# Side-chain substitutions in a minibinder against a Nostocales integrase

The target is a tyrosine-type recombinase/integrase from Nostocales, possibly a single domain of it.

Target sequence: MLTVIIHALLLMFRHGLRVGEAVGAKCGLRWDALMWAERQIFITREKGSDSGVHPLRDDELVLLKELREMLPDSKYIFVSERGEVMSTDAVRKLLGRLAAQAGLDIKVHCHMMRHACGYYLVNQGYNTREIQDFLGHRDIKHTEKYTKLNARRFLNFDWGDL

Starting binder sequence: DDDDDEFEELLKYLSESEKGLLMAMLLYIAKFEKGNVEKIFKKLYPMIEDEKAKKIFKNFYEAIKQ

This is the structural model for those sequences.
Amino acid sequence: MLTVIIHALLLMFRHGLRVGEAVGAKCGLRWDALMWAERQIFITREKGSDSGVHPLRDDELVLLKELREMLPDSKYIFVSERGEVMSTDAVRKLLGRLAAQAGLDIKVHCHMMRHACGYYLVNQGYNTREIQDFLGHRDIKHTEKYTKLNARRFLNFDWGDL
Amino acid sequence: DDDDDEFEELLKYLSESEKGLLMAMLLYIAKFEKGNVEKIFKKLYPMIEDEKAKKIFKNFYEAIKQ
């Protein structure tokens, strides 16, 4: 079960999900949201954010196939060994343990995963509107906080051969 | 000690790309939350066995430590 919880965390980071958008009964990821042929998954966002479709990478599709074969049948992707939808508390607890073992001196909360995703995408050079859409932010101000922390946005300024 | 052993034991169940993603996740949380990125890198880097994965993780660190 710990490896299943870690994979939920990794999807949260890669797709900028809140914990309730990955696991739990309300907005947790479902098998019927997964479009195998299109290599896409529909992300149901919590109140205040826009839902949307995200692409899936090859390694994510392999993982999802393995989970479907290993875990009990359910409408939810992330379930316990008994087939109950995985709780947000299980994810929070594991994240806290991993962070402590990695030596983070701060208290880590699941919403930090979504912020880390936004910061990563800004650092890779994607524009603010694309990141806003990916994260489901309705107000650009939420996304712009990442750009202020990233001096890398100035690296593309062209000074020629000066 | 026992906590470090548990973390390393858990990593054995991840592919090298999954290890890299997990480590990158922890680094970016640290950077965004103004944690000690260097301390975390020095602790996590020796835990990666695959040389390709180690290089990728180091590149993430070098990109964000500035």
């Amino acid at each position: 079960m710990l490896t299943v919880i870690i994979h939920a965390l990794l999807l949260m980071f890669r797709h900028g999900l809140r914990v309730g958008e990955a696991v739990g009964a309300k907005c947790g990821l479902r098998w019927d949201a997964l479009m195998w042929a299109e290599r896409q998954i529909f992300i149901t966002r919590e109140k205040g954010s826009d839902s949307g479709v995200h692409p899936l990478r090859d390694d994510e599709l392999v993982l999802l196939k393995e989970l479907r074969e290993m875990l009990p049948d359910s409408k939810y992707i992330f379930v316990s060994e008994r087939g109950e939808v995985m709780s947000t508390d299980a994810v929070r607890k594991l994240l806290g343990r991993l962070a402590a073992q990695a030596g983070l001196d701060i208290k880590v909360h699941c919403h930090m995963m979504r912020h880390a995703c936004g910061y990563y995408l800004v650092n890779q050079g994607y524009n603010t509107r694309e990141i806003q859409d990916f994260l489901g932010h309705r107000d650009i101000k939420h996304t712009e906080k990442y750009t202020k922390l990233n001096a890398r946005r100035f690296l593309n300024f062209d000074w020629g051969d000066l | 000690d026992d906590d470090d052993d548990e973390f390393e034991e858990l990593l054995k169940y991840l592919s090298e790309s999954e290890k890299g993603l997990l480590m990158a996740m922890l680094l970016y949380i640290a950077k965004f939350e103004k944690g000690n990125v260097e301390k975390i890198f020095k602790k996590l880097y020796p835990m990666i066995e695959d040389e390709k994965a180690k290089k990728i993780f180091k590149n993430f660190y070098e990109a964000i430590k500035q």

Every structure here is computed, and so is every verdict on whether a substitution strengthens, weakens or maintains binding; nothing is measured.

## I40V

We begin in the binder's third helix, where I40 rests against the target's L104. Valine is one carbon shorter. The variant scores above the starting design and becomes the parent sequence, the one we build on and compare against. V40 keeps L104 and adds target A102, while binder Y28 reaches target A116 and binder K43 loses a hydrogen bond. Perhaps the smaller side chain lets the helices settle closer to the target.

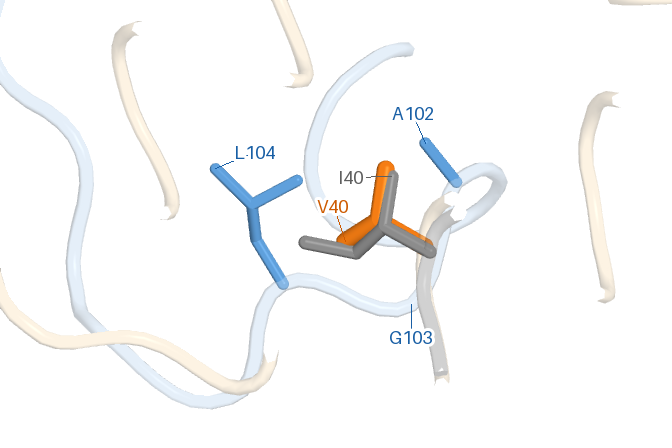
I40V beside target A102, G103 and L104, with the old side chain gray, the new one orange and target residues blue. The close-ups each come from a single predicted structure, whose polar contacts are dashed; the discussion ignores those that don't recur across predictions.

## K43R

One turn along, binder K43 touches target A102. With arginine here, the variant scores level with the parent sequence, which we keep. R43 holds A102 and adds a hydrogen bond to the backbone of target Q101. An exposed hydrogen bond competes with water, which may explain why it buys so little.

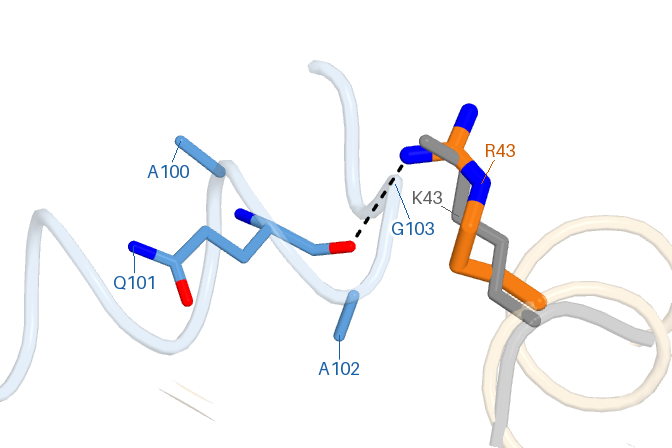
K43R with target A100, Q101, A102 and G103.

## D3Q and E33I

Binder D3, in the opening loop, touches target Q101 and makes a backbone hydrogen bond to it. Binder E33, in the second helix, lies against target I106 and M112. Together, these substitutions are disfavored by the calculation, and we drop them. Q3 keeps the hydrogen bond and I33 keeps both neighbors, but binder I29 loses target L104 and M112. That disturbance could be the cost, though we cannot assign it to either substitution.

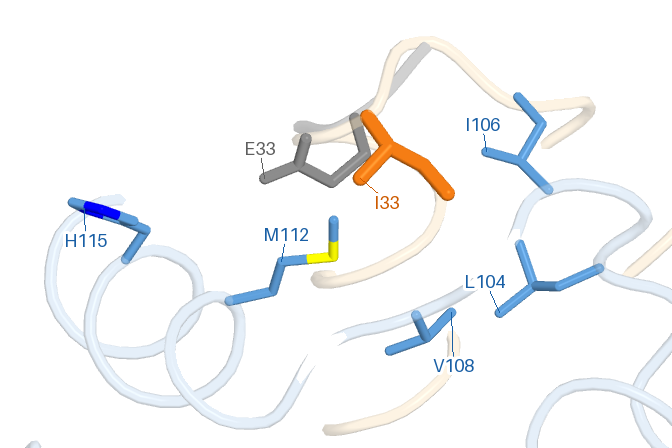
E33I with target L104, I106, V108, M112 and H115.

## E18A

Early in the second helix, binder E18 hydrogen-bonds to target H7 and leans on target L10. Trimmed to alanine, it leaves the variant about as likely to bind, by the model, and the parent sequence stands. A18 only grazes those residues, so the glutamate's contacts appear dispensable.

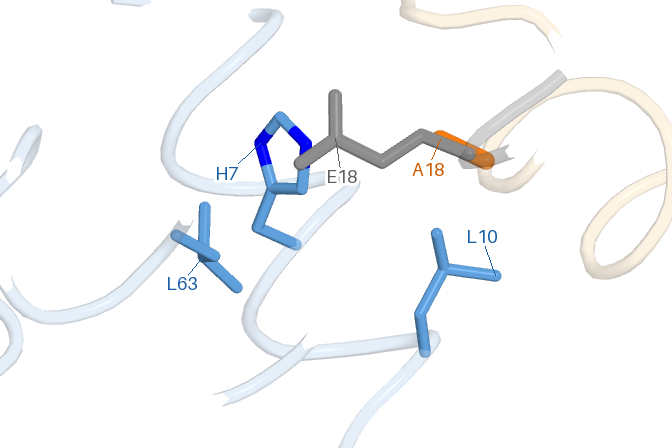
E18A with target H7, L10 and L63.

## I29A

Now to binder I29, further along that helix, nestled among target L104, V108 and M112. The alanine variant scores far below the parent sequence and is discarded. The model cannot place the binder with confidence, so we have no new contacts to read. Presumably a methyl group leaves too much of this hydrophobic site empty.

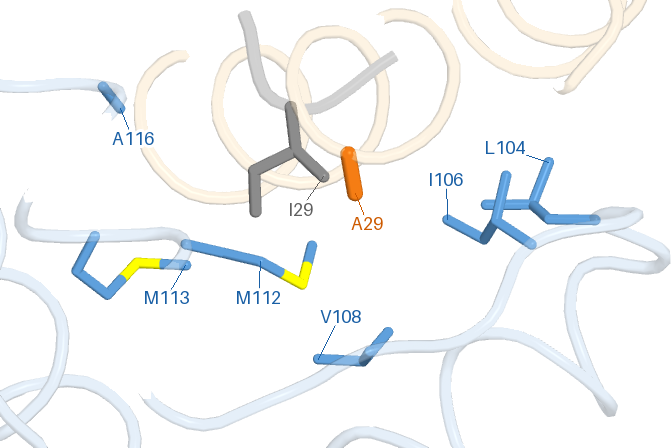
I29A with target L104, I106, V108, M112, M113 and A116.

## E6L and L26F

Binder E6, in the first helix, forms a salt bridge with target R97. Binder L26, in the second, only brushes target A99, A102 and L104. The double variant is superior by the score and becomes our parent sequence. L6 lies against target R97 and L98, with a backbone hydrogen bond to Q101, while F26 engages L95, L98, A99, A102 and L104. Burying more nonpolar surface seems to outweigh the salt bridge, though the credit belongs to the pair.

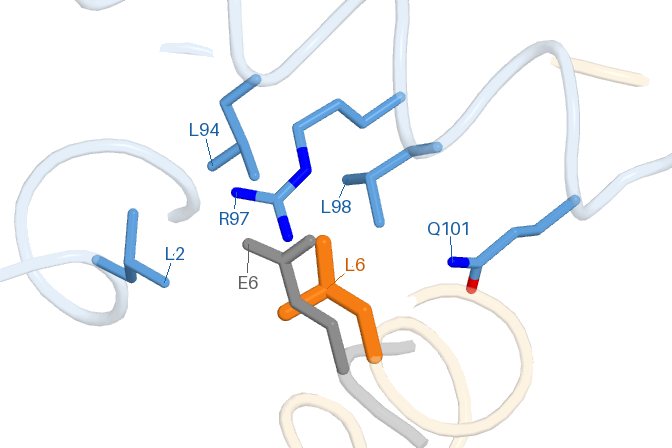
E6L with target L2, L94, R97, L98 and Q101.

## K43R

In this parent sequence, binder K43 touches target A102 and G103. Arginine is neither favored nor disfavored by the calculation, so lysine stays. R43 again bonds to the backbone of target Q101, keeping A102 but giving up G103. Either long, positive side chain seems to serve.

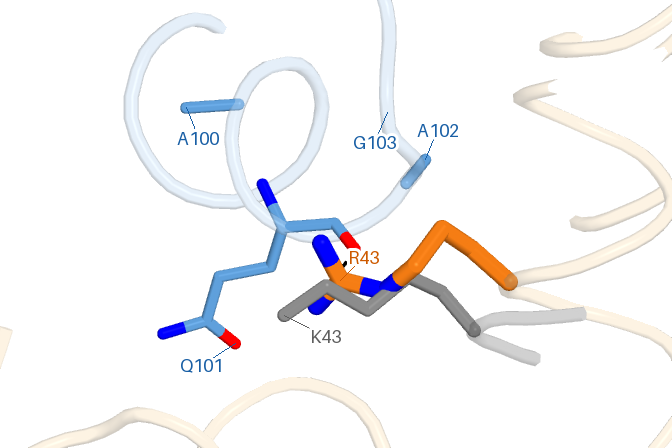
K43R with target A100, Q101, A102 and G103.

## M47R

Binder M47, also in the third helix, makes only glancing contact with target Q101. The arginine variant scores about the same, and we leave it behind. R47 finds no lasting partner on the target, and small gains and losses elsewhere apparently cancel. This position looks peripheral.

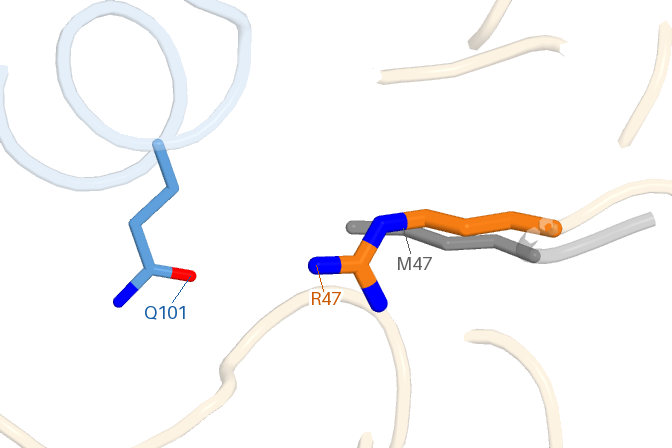
M47R with target Q101.

## F26I

Binder F26 sits among target L95, L98, A99, A102 and L104. Substituting isoleucine makes the variant less likely to bind, by the model, so phenylalanine remains. I26 reaches only A102. Being hydrophobic is evidently not enough; the site seems to need the ring's reach and breadth.

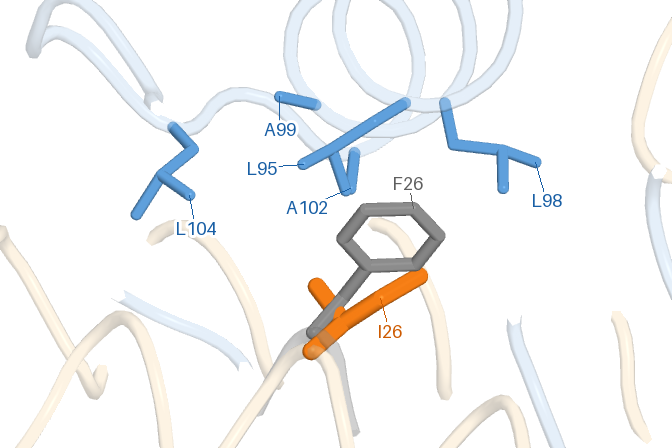
F26I with target L95, L98, A99, A102 and L104.

## L10E and L21Y

The binder's L10, in the first helix, touches target L2, I6 and L94. Its L21, in the second, touches the target's L10, F13 and R14. This variant is inferior by the score and is set aside. Binder E10 loses target L94, and binder Y21 loses target L10. A charge among nonpolar side chains and a bulkier ring are both plausible costs, and we cannot separate them.

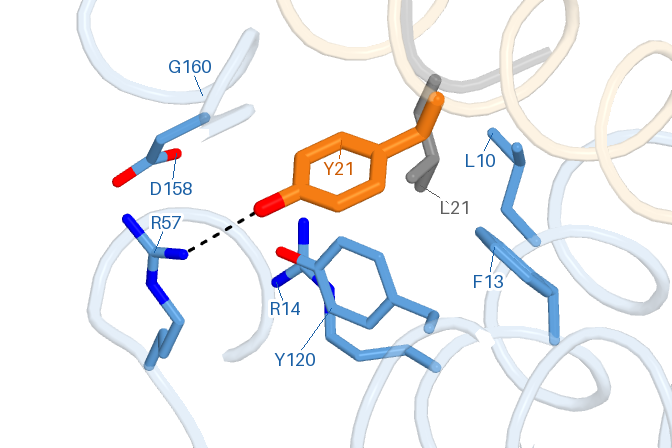
L21Y with target L10, F13, R14, R57, Y120, D158 and G160.

## I29V

Binder I29 now contacts target L104, V108, M112 and M113. With valine, the variant scores below the parent sequence, and isoleucine stays. V29 retains only L104. The same one-carbon trim helps at position 40, but here that carbon probably supplies needed reach, which fits the larger loss with alanine.

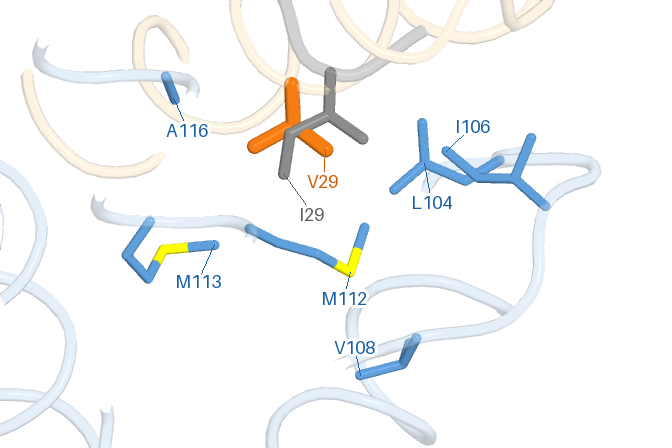
I29V with target L104, I106, V108, M112, M113 and A116.

## F7D

In the first helix, binder F7 covers target L98, Q101 and A102 and makes a backbone hydrogen bond to Q101. The calculation disfavors aspartate, and we keep the ring. D7 touches only Q101, and the hydrogen bonds from binder positions 6 and 7 disappear. A short, charged side chain is likely a poor cover for this mostly nonpolar patch.

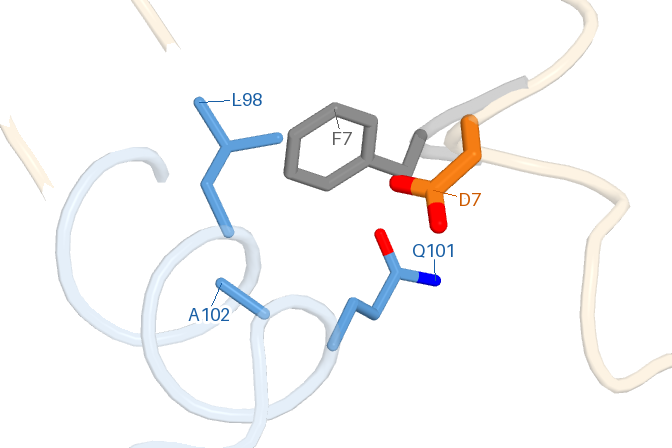
F7D with target L98, Q101 and A102.

## D3N

Binder D3 currently has a salt bridge to target R97 and a backbone hydrogen bond to target Q101. Asparagine keeps the shape and removes the charge. The variant is more likely to bind, by the model, and takes over as the parent sequence. N3 retains the hydrogen bond and gives up the salt bridge, so the contacts do not explain the gain. Less repulsion within the binder's very acidic opening stretch is one possibility.

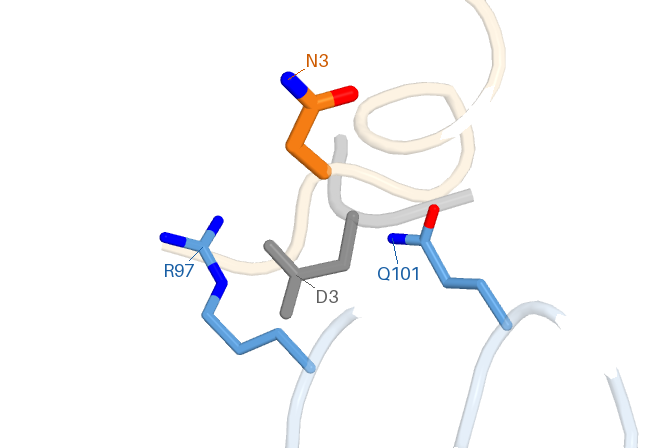
D3N with target R97 and Q101.

## L21A and I29L

Binder L21 touches target L10, F13, R14 and W159, and binder I29 touches target L104, V108 and M112. The variant is far inferior by the score, and neither substitution is kept. The binder shifts on the target: A21 leaves its old neighbors for Y120, and L29 loses V108. Lost bulk at one position, altered branching at the other, or both may unseat the helix.

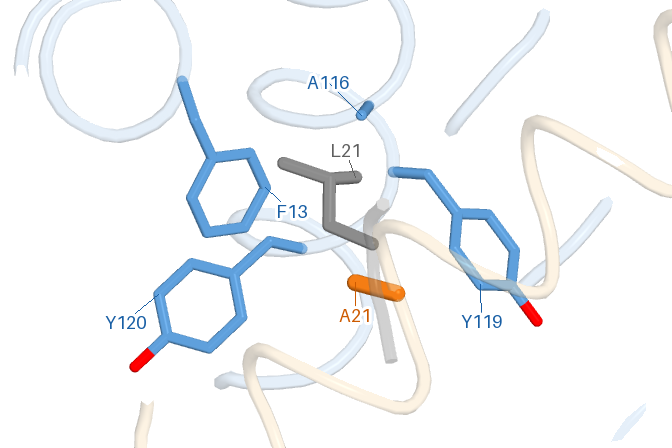
L21A with target F13, A116, Y119 and Y120, the old binder laid onto the new pose.

## F32M

Toward the end of the second helix, binder F32 lies against target H115 and Y119. Methionine is strongly disfavored by the calculation, so the parent sequence stands. M32 touches the same residues, and binder I56 loses target L162, which hardly explains so large a drop. A flat, rigid ring may suit these aromatic neighbors much better than a flexible chain.

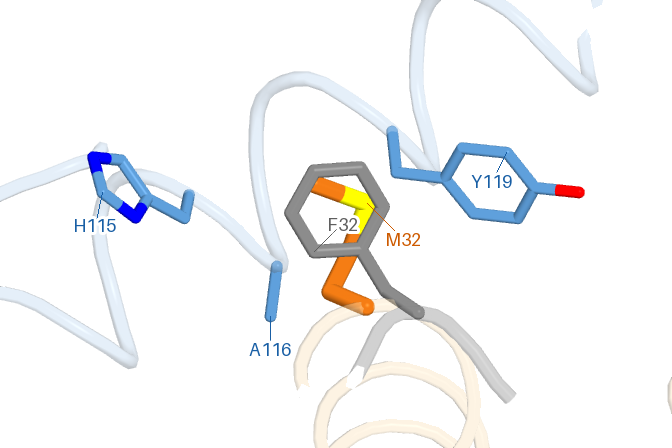
F32M with target H115, A116 and Y119.

## E33L

Next door, binder E33 rests on target I106 and M112. The leucine variant scores far below the parent sequence and is not carried forward. L33 keeps both neighbors, but binder I29 loses target L104, as it does in the variant containing E33I. A branched hydrophobic residue here may disturb how I29 sits, although the contacts leave the size of the loss unexplained.

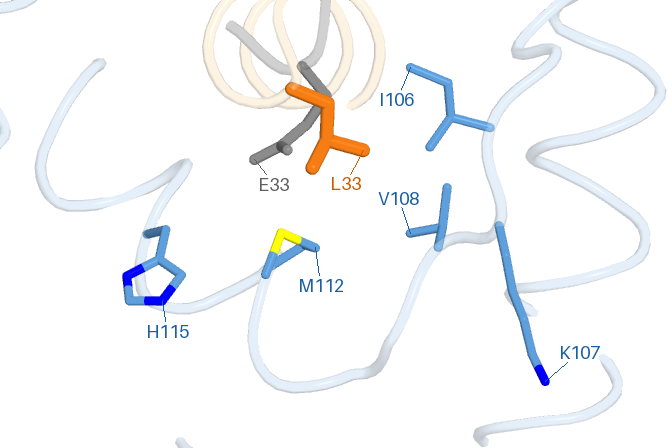
E33L with target I106, K107, V108, M112 and H115.

## D4Y

Binder D4, in the opening loop, just skims target Q101. With tyrosine, the variant is less likely to bind, by the model, and aspartate stays. Y4 makes no firmer contact, and binder L6 loses its backbone hydrogen bond to Q101. The ring may unsettle the start of the helix while gaining nothing itself.

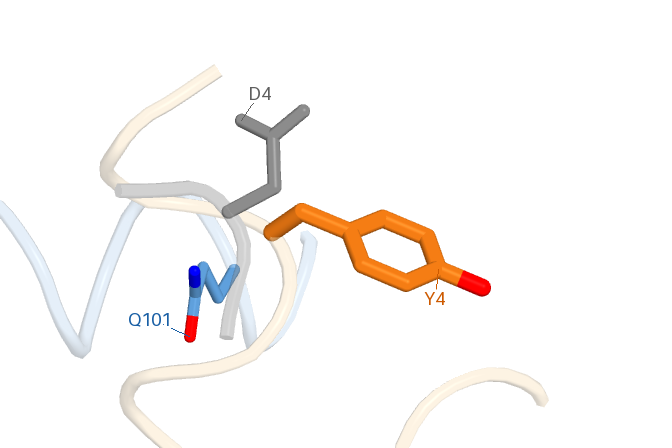
D4Y with target Q101.

## L21M and K43R

Binder L21 meets target L10, F13, R14 and W159, while binder K43 meets target A102. The score does not distinguish this variant from the parent sequence, which we retain. M21 keeps all but W159, and R43 makes its familiar bond to the backbone of target Q101. Since K43R alone is neutral in earlier backgrounds, methionine is probably an adequate stand-in for leucine.

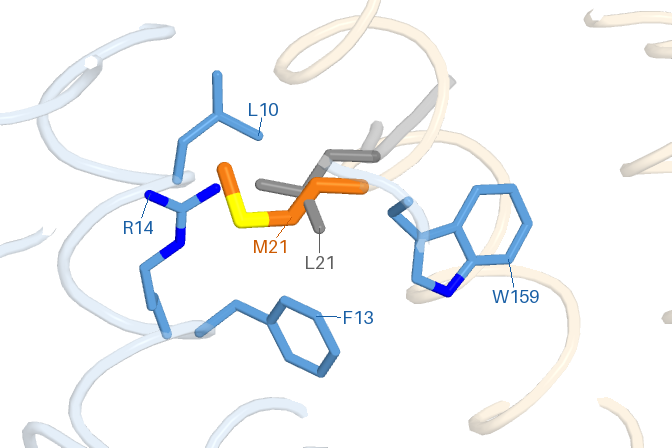
L21M with target L10, F13, R14 and W159.

## L14A

Binder L14, in the loop after the first helix, lies against target I6, H7 and L10. The alanine variant is far less likely to bind, by the model, and we reject it. A14 scarcely reaches I6, and the binder's L10, Y13 and L21 lose contacts too. This leucine appears to anchor its whole neighborhood.

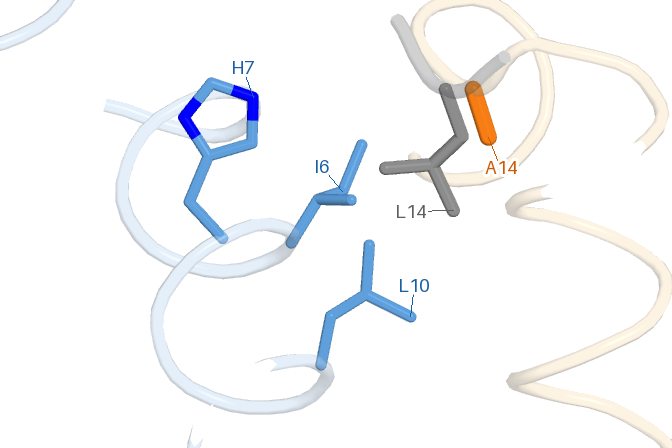
L14A with target I6, H7 and L10.

## What the target wants from a binder

The best design carries D3N, E6L, L26F and I40V. It scores far above the starting design, and its interface is predicted with confidence.

Final binder sequence: DDNDDLFEELLKYLSESEKGLLMAMFLYIAKFEKGNVEKVFKKLYPMIEDEKAKKIFKNFYEAIKQ

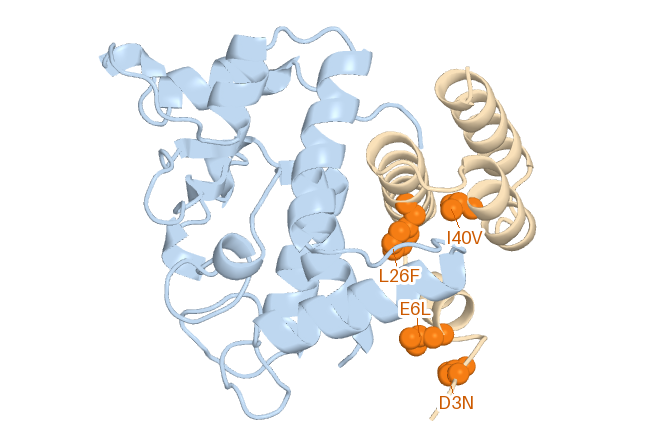
The final complex, target pale blue and binder pale orange, with side chains that differ from the start as orange spheres.

The predictions favor well-fitted nonpolar side chains across the interface. Around target L98 and A102, that means phenylalanine at binder positions 7 and 26, with leucine at 6, supported as part of a pair, and a compact valine at 40. Position 29 needs isoleucine's reach toward target V108 and M112, and position 32 favors an aromatic ring against target H115 and Y119. On the target's first helix, the calculation wants leucine at binder position 14 and accepts leucine or methionine at 21; leucine at 10 is also worth keeping, though it is only replaced in a pair.

Polar contacts seem less decisive. Binder positions 18, 43 and 47 tolerate the substitutions tried, neutral asparagine is favored over aspartate at 3, and salt bridges to target R97 appear expendable.

The predictions argue against shrinking positions 14, 26 or 29, placing an acid at 7, or exchanging the ring at 32 for a flexible chain. They also warn against adding hydrophobic bulk indiscriminately: position 4 does better with aspartate than tyrosine, and position 33 should keep its glutamate, even with nonpolar target residues beside it.